# Variants of a helical minibinder against RuvC

The surface this binder covers is mostly helical, built around the last helix of the target, with neighbouring helices, loops and a little strand at its margins. It belongs to the crossover junction endodeoxyribonuclease RuvC of Thermotoga petrophila. The 94-residue minibinder began with its third helix laid across this surface and its fourth alongside. Every structure and outcome described here was computed, and none was measured.

Target sequence: MRILGVDPGYGIVGIGIIEVSGNRISHVFHGTIETPKDLPAEKRLKRIYEEFLKVLERFSPDECAMEKLFFVKNVTTAIGVGEARGVLLLALAEKNIPVFEYAPNEVKVSLSGYGRASKKQIQENIKRFLNLSEIPRPDDAADALAIAWCHALQSRARRVTHGEN

Starting binder sequence: SDDAPLSPKQKGRVFRKLLAQLVKLADDPKDEKARQDGLAYVRILRRQGFSKQKIIVHLYRHAKQEGVKDIDAALRAGNRLTNEVIAEEAAANQ

Predicted complex (target, then binder):
């Protein structure tokens, strides 16, 4: 099973892809979709959509995991992330790829056992668990891999418990 | 007390000790000492507010980290013991 993790961060969309075979979880790809800041918002959203469709076509993920959107401090940043997220969800719906959402603390627990772990701790653990030679860069791509990892553990636990609450 | 919140480090130790008992049970399902010790650790985690789903997620992470040979058997044993403790809780509450 191939899992796509997505981090619709401010101005940058993080992409992380892992393969799950039994209890083996391995790295496939990580990267970002970035748009020029001088593009009008509608053209930036169009480019995000087009580039994300290419990712879906290239890697053919079976499931997608995203972090739940929480509004914390900057309203303008939260609106922009919400717009990017909507475009990504549309692309996933068109490809019939189911989407699963996780709270930030769920992602951190899955990698460190601690819901308030630092970003650096999370990145070091994703390197270790995916057997990478270096911490994945940029941060948004590492975060996307962490979200994909969280889904791998959560979906396995659901199958063990028969998944139903 | 047993109801006091455990630190993340203390929780990690409880999960590792639980996992050790589950590995013993995967190897010998008739190991009554390992079963009773495992049930005791599950009760601690349940009192700390862990759902069955969360217990299994934590066990899986620890099993991966520690290189457990038969992860599936350990997780199935963990699910069985957790179901037993949940049944105990339900009976006590009636």

Each mutant was made from, and compared with, the working design, meaning the best binder up to that point.

## Q53H

Q53H, in helix 3, was predicted to diminish binding. Gln53 had hydrogen-bonded to the backbone of target Gln154 and Arg158 and to the side chains of Gln154 and Thr161. Histidine packed in the same place but kept only the bond to the Gln154 side chain, perhaps because a rigid ring cannot reach the same partners as a flexible amide. The binder's Tyr60 and Asp72 also lost their bonds to target Asn23.

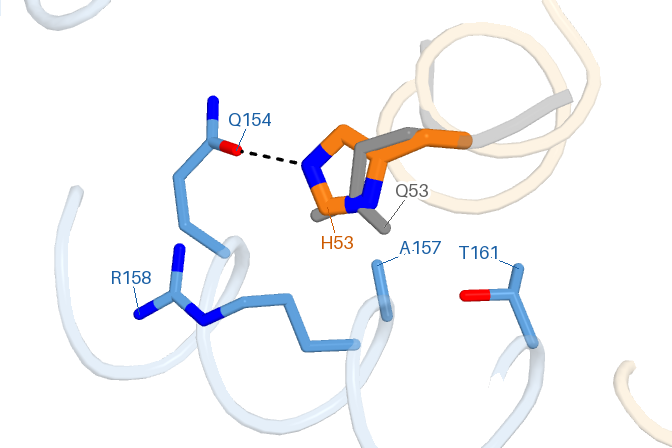
Q53H beside target Gln154, Ala157, Arg158 and Thr161, with the old side chain gray, the new one orange and target residues blue. Each close-up shows one of several predicted models, with close polar atoms joined by dashes; only those that persist from model to model count as bonds in the text.

## N79W

With N79W, in helix 4, the design was far less likely to bind, by the model. Asn79 had rested against target Val160 and hydrogen-bonded to its backbone. The tryptophan mutant could not be placed reliably, so it is only an inference that the indole was too bulky here.

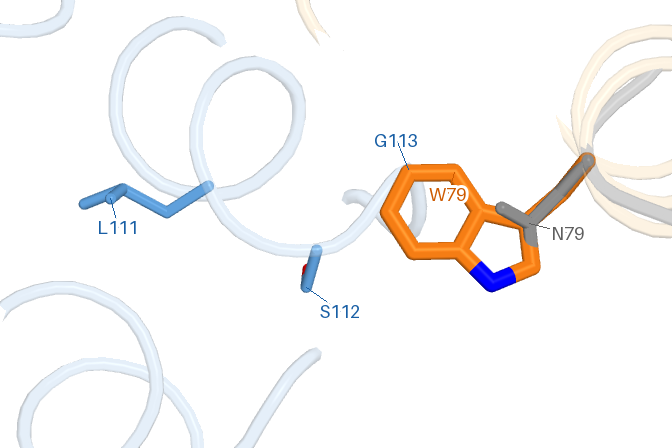
N79W, with the old binder laid onto the new pose and target Leu111, Ser112 and Gly113 drawn.

## V57Y

The helix 3 mutant V57Y was expected to be a much weaker binder. Valine had leaned on target Gln154, and tyrosine reached Leu153 as well. However, the binder's Gln53 lost its hydrogen bonds to Gln154, and Pro8 in helix 1 parted from target Tyr114. The large ring may have wedged apart surfaces that otherwise sat close.

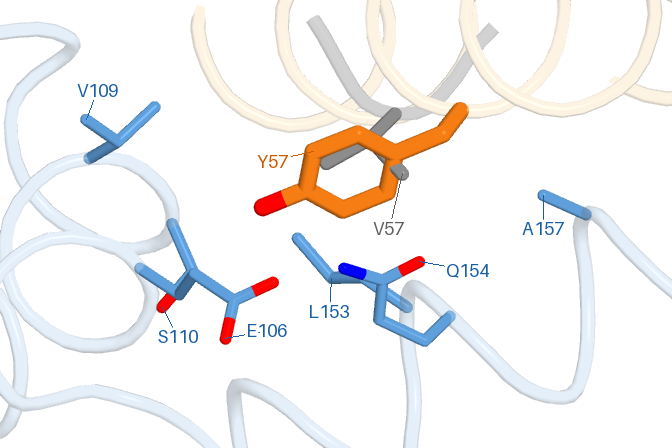
V57Y among target Val109, Ser110, Leu153, Gln154 and Ala157.

## Q53H, Y60G and K64Y

Together, Q53H, Y60G and K64Y were predicted to boost binding, and this helix 3 mutant became the working design. Glycine gave up nearly all of Tyr60's contact with target Asn23, Leu153 and Arg156. One turn along, where Lys64 had only bonded to the Asn23 backbone, Tyr64 covered those same target residues, added Ile25 and Trp149, and hydrogen-bonded to Arg156. His53 again held a bond to target Gln154.

Removing one ring plausibly made room for the other. Since Q53H alone had been unfavourable, the other mutations are the likelier source of the gain, but neither was tested by itself.

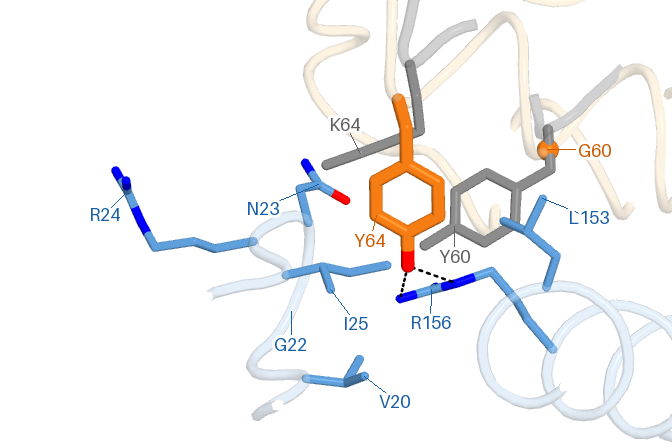
K64Y and Y60G near target Asn23, Ile25, Leu153 and Arg156.

## R61K

R61K, in helix 3, made binding less likely in the model. Arginine had lain against target Ser110, Leu111, Ser112 and Leu153; lysine kept these contacts and added Phe129, while the binder's Tyr64 rearranged. The contacts give no clear cause. As the charge was unchanged, the flat guanidinium group may simply have suited this surface better than an amine.

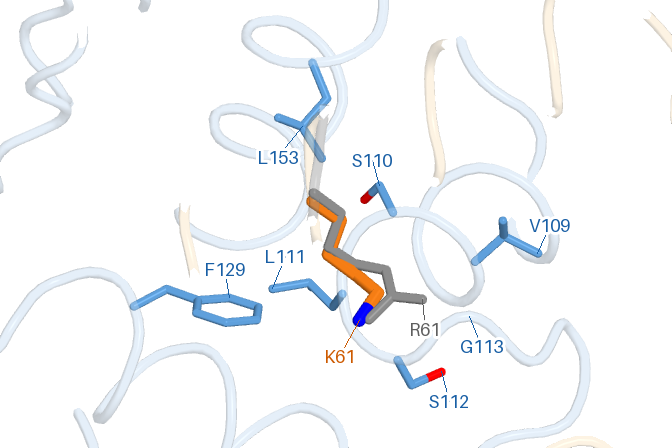
R61K with target Ser110, Leu111, Ser112, Phe129 and Leu153.

## K69Y

A weaker binder was expected from K69Y, in the loop between helices 3 and 4. Both residues hydrogen-bonded to target Asn23 through their own backbone, and the new ring found no partner. The binder's Tyr64 slipped off Asn23 while Arg76 and Asn79 met target Glu164, shifts that do not readily explain the loss.

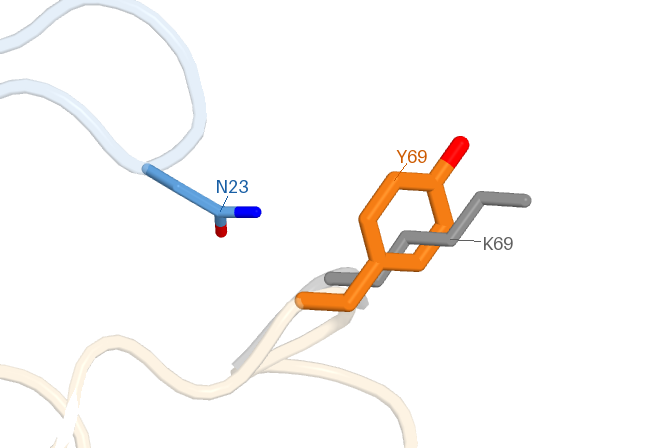
K69Y beside target Asn23.

## V57N

Predicted binding diminished with V57N. Asparagine traded valine's packing against target Gln154 for contact with Leu153 and a hydrogen bond to the Gln154 backbone. An amide must shed water to enter an interface, and the new bond may not have repaid that cost. Taken with V57Y, this suggests a preference for something small and nonpolar.

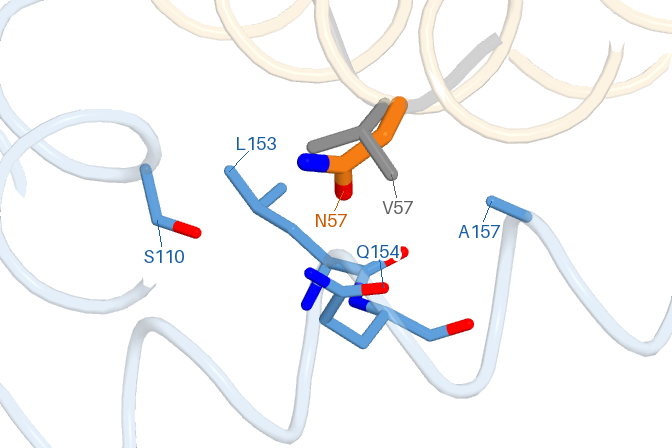
V57N with target Ser110, Leu153, Gln154 and Ala157.

## Y64L

Y64L left predicted binding about the same, and the working design kept tyrosine. Leucine touched only target Trp149, giving up Asn23, Ile25, Leu153 and Arg156. Meanwhile the binder's Arg76 gained a hydrogen bond to target Asn165, and Asn79 one to the Val160 backbone. Those bonds may have compensated, or hydrophobic contact with Trp149 may be much of what this position supplies.

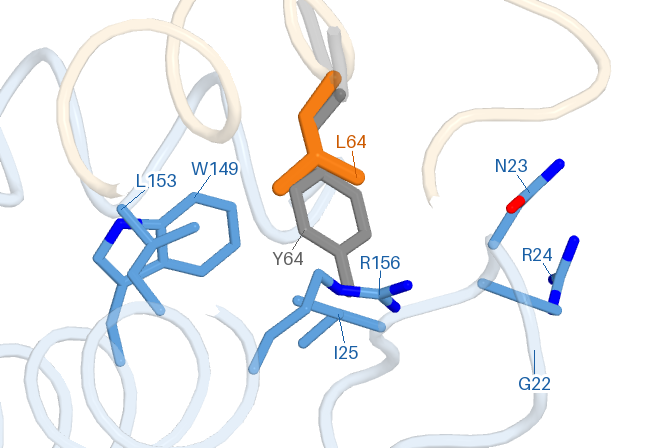
Y64L among target Asn23, Ile25, Trp149, Leu153 and Arg156.

## H53D, K69Q and D72E

The combination of H53D, K69Q and D72E was about as likely to bind as the working design, by the model, and was not kept. Asp53 lost histidine's contacts and only grazed target Thr161, while Gln69 preserved the backbone bond to target Asn23. In helix 4, Asp72 had formed salt bridges with target Arg156 and Arg159, of which Glu72 retained the latter. New bonds from the binder's Tyr64 to the backbone of target Ile25 and Phe129 may have offset the losses, but the individual effects cannot be separated.

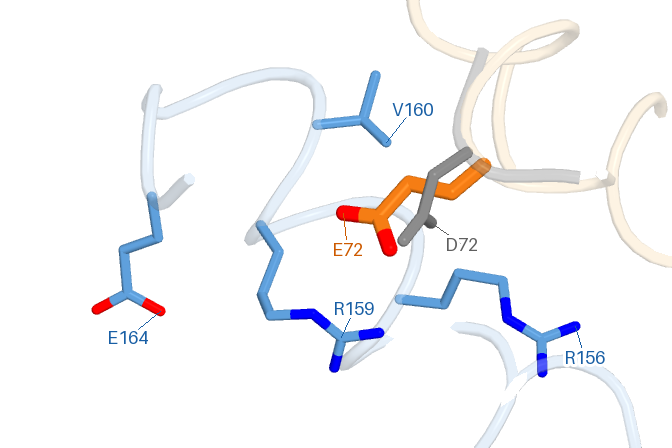
D72E near target Arg156, Arg159, Val160 and Glu164.

## K69H

K69H made no appreciable difference to predicted binding, so lysine stayed. Like the other residues tried here, histidine bonded to target Asn23 through its backbone. Such a bond needs no particular side chain, although the tyrosine result warns against treating the position as entirely free.

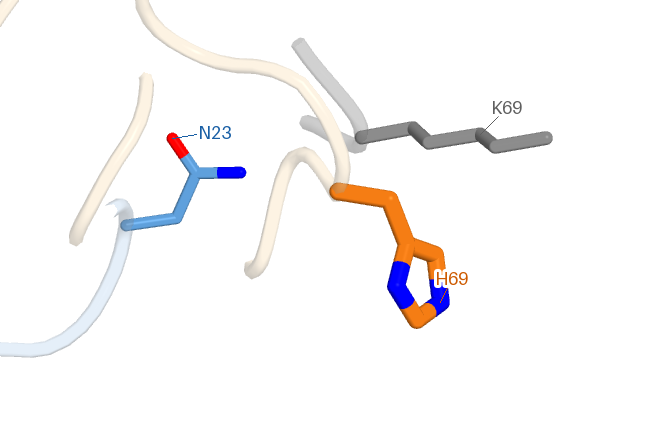
K69H next to target Asn23.

## Q65M

The Q65M mutant, altered late in helix 3, was expected to be neither stronger nor weaker and was set aside. Methionine lay against target Phe129 as glutamine had. Added contacts from the binder's Val57 to target Ala157 and from Ile71 to target Arg156 brought no evident benefit.

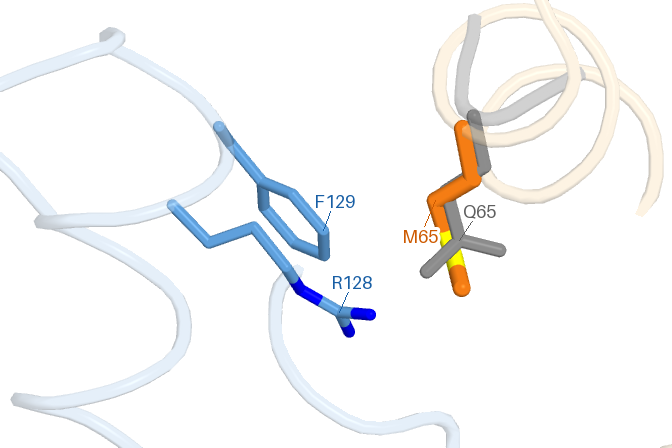
Q65M beside target Arg128 and Phe129.

## Q65I

Q65I was predicted to boost binding slightly and was carried forward. Isoleucine also sat against target Phe129, while the binder's Arg61 gained a hydrogen bond to the backbone of target Leu111 and contact with Gly113. Because methionine had been neutral, hydrophobicity alone seems an insufficient explanation. The stiffer, branched side chain may have seated this end of the helix a little better.

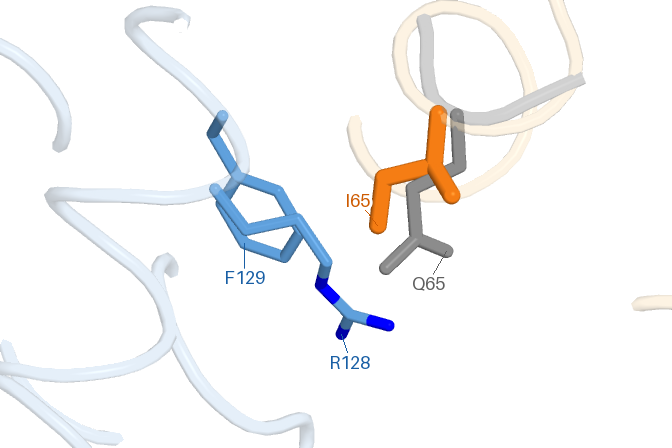
Q65I beside target Arg128 and Phe129.

## Y64W, I71D and N79Q

Combining Y64W, I71D and N79Q made the design far less likely to bind, according to the model. Trp64 spread over more of the target, including Val20, Arg24 and Ala152, but left Trp149. In helix 4, Asp71 gave up target Asn23 and formed a salt bridge with Arg156, and Gln79 left target Val160 to bond with Thr161 and Glu164.

The binder's Arg76 also came close to target Arg159, pairing like charges, and Lys52, His53 and Ile56 each lost some packing. Any of the mutations could have been responsible, and the new polar contacts evidently did not make up for the damage.

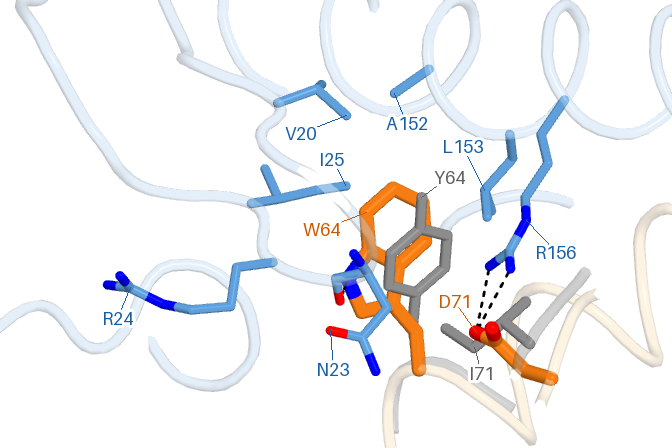
Y64W and I71D with target Val20, Asn23, Ile25, Leu153 and Arg156.

## R61Y

A slightly stronger binder was expected from R61Y, which joined the working design. Tyrosine kept arginine's contact with target Leu111, Ser112 and Gly113 and its hydrogen bond to the Ser112 backbone. It lost Leu153 and the bond to Leu111 but gained Ser110 and Phe129, and the binder's Ile65 now engaged target Arg128. Alongside the lysine result, this suggests that a flat group able to hydrogen-bond matters more here than positive charge.

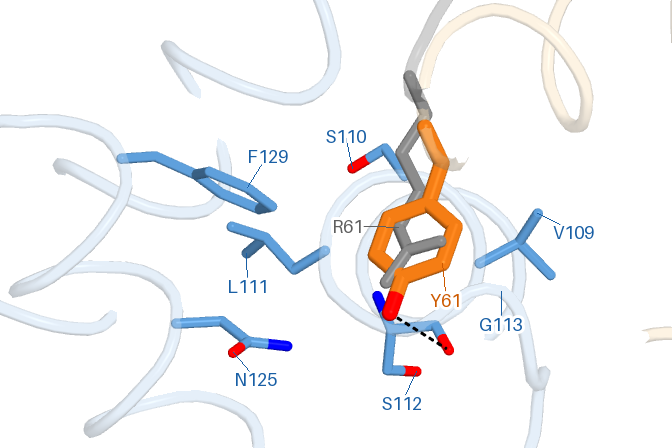
R61Y among target Ser110, Leu111, Ser112, Gly113 and Phe129.

## P8N, Y61R and I65M

Made together, P8N, Y61R and I65M were predicted to diminish binding. Asn8 touched target Tyr114 as proline had. Arg61 kept the bond to target Ser112 but lost Phe129, and Met65 stayed on Phe129 while letting go of target Arg128. The outcome is consistent with undoing two small gains, though a contribution from P8N cannot be excluded.

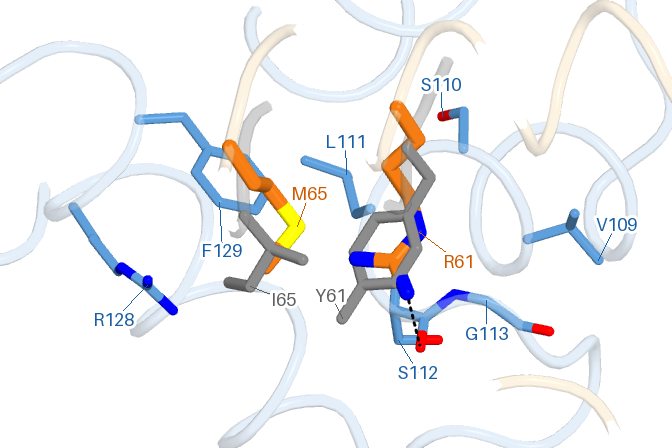
Y61R and I65M near target Ser110, Leu111, Ser112, Arg128 and Phe129.

## D70Y

The loop mutation D70Y was expected to give a much weaker binder. Asp70 had only brushed target Asn23; tyrosine made no consistent contact, and the binder adopted a different pose. So slight a contact cannot explain the loss. Aspartate just before a helix often caps it, so the mutation may have disturbed the start of the binder's own helix 4.

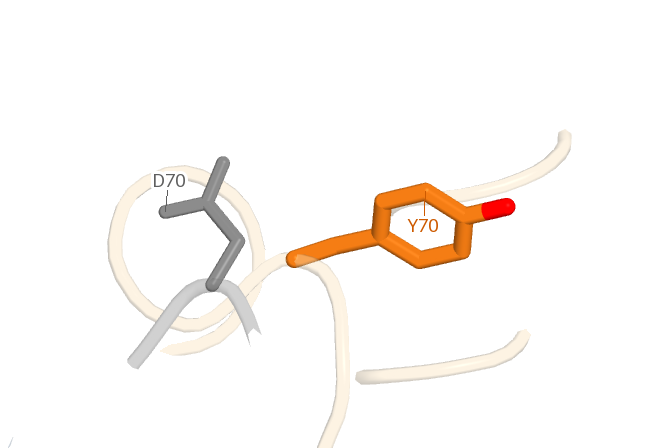
D70Y, with the old binder laid onto the new pose and no target residue near enough to draw.

## The design with Q53H, Y60G, R61Y, K64Y and Q65I

The best design overall was the one reached with R61Y. By the model it was far more likely to bind than the starting binder, and its interface was predicted with confidence.

Final binder sequence: SDDAPLSPKQKGRVFRKLLAQLVKLADDPKDEKARQDGLAYVRILRRQGFSKHKIIVHLGYHAYIEGVKDIDAALRAGNRLTNEVIAEEAAANQ

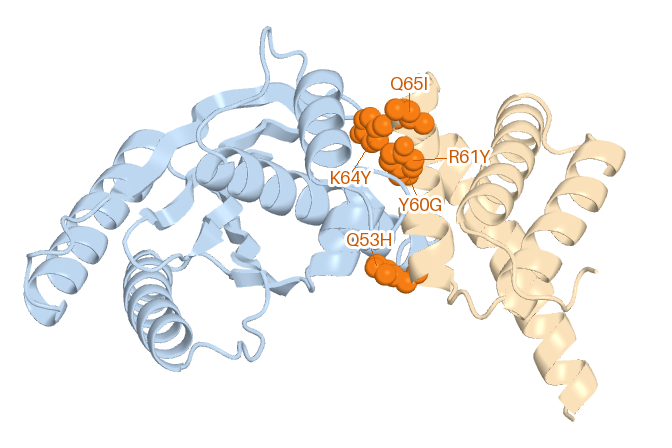
The whole final complex, with the target pale blue, the binder pale orange and side chains that differ from the start as orange spheres.

## What RuvC wants from a binder

The predictions favour an interface carried by binder helix 3. Position 61 does best with a flat, hydrogen-bonding side chain, preferably tyrosine, against target Ser110 to Gly113 and Phe129. Position 65 slightly prefers isoleucine beside that same phenylalanine. Position 64 suits tyrosine or leucine reaching target Trp149, with glycine at 60 as the only setting tested. Position 57 favours a small nonpolar residue such as valine. At 53, glutamine and histidine both bond to target Gln154, and glutamine did better in the only direct comparison.

On helix 4, the favoured arrangement keeps Asp72 paired with target Arg156 and Arg159, and Leu75 and Asn79 against target Val160. The predictions argue against tyrosine or asparagine at binder position 57, lysine at 61, tryptophan at 79, and tyrosine at loop positions 69 and 70. They also discourage judging a mutation by its added contacts, since several mutants gained new partners and still had weaker predicted binding.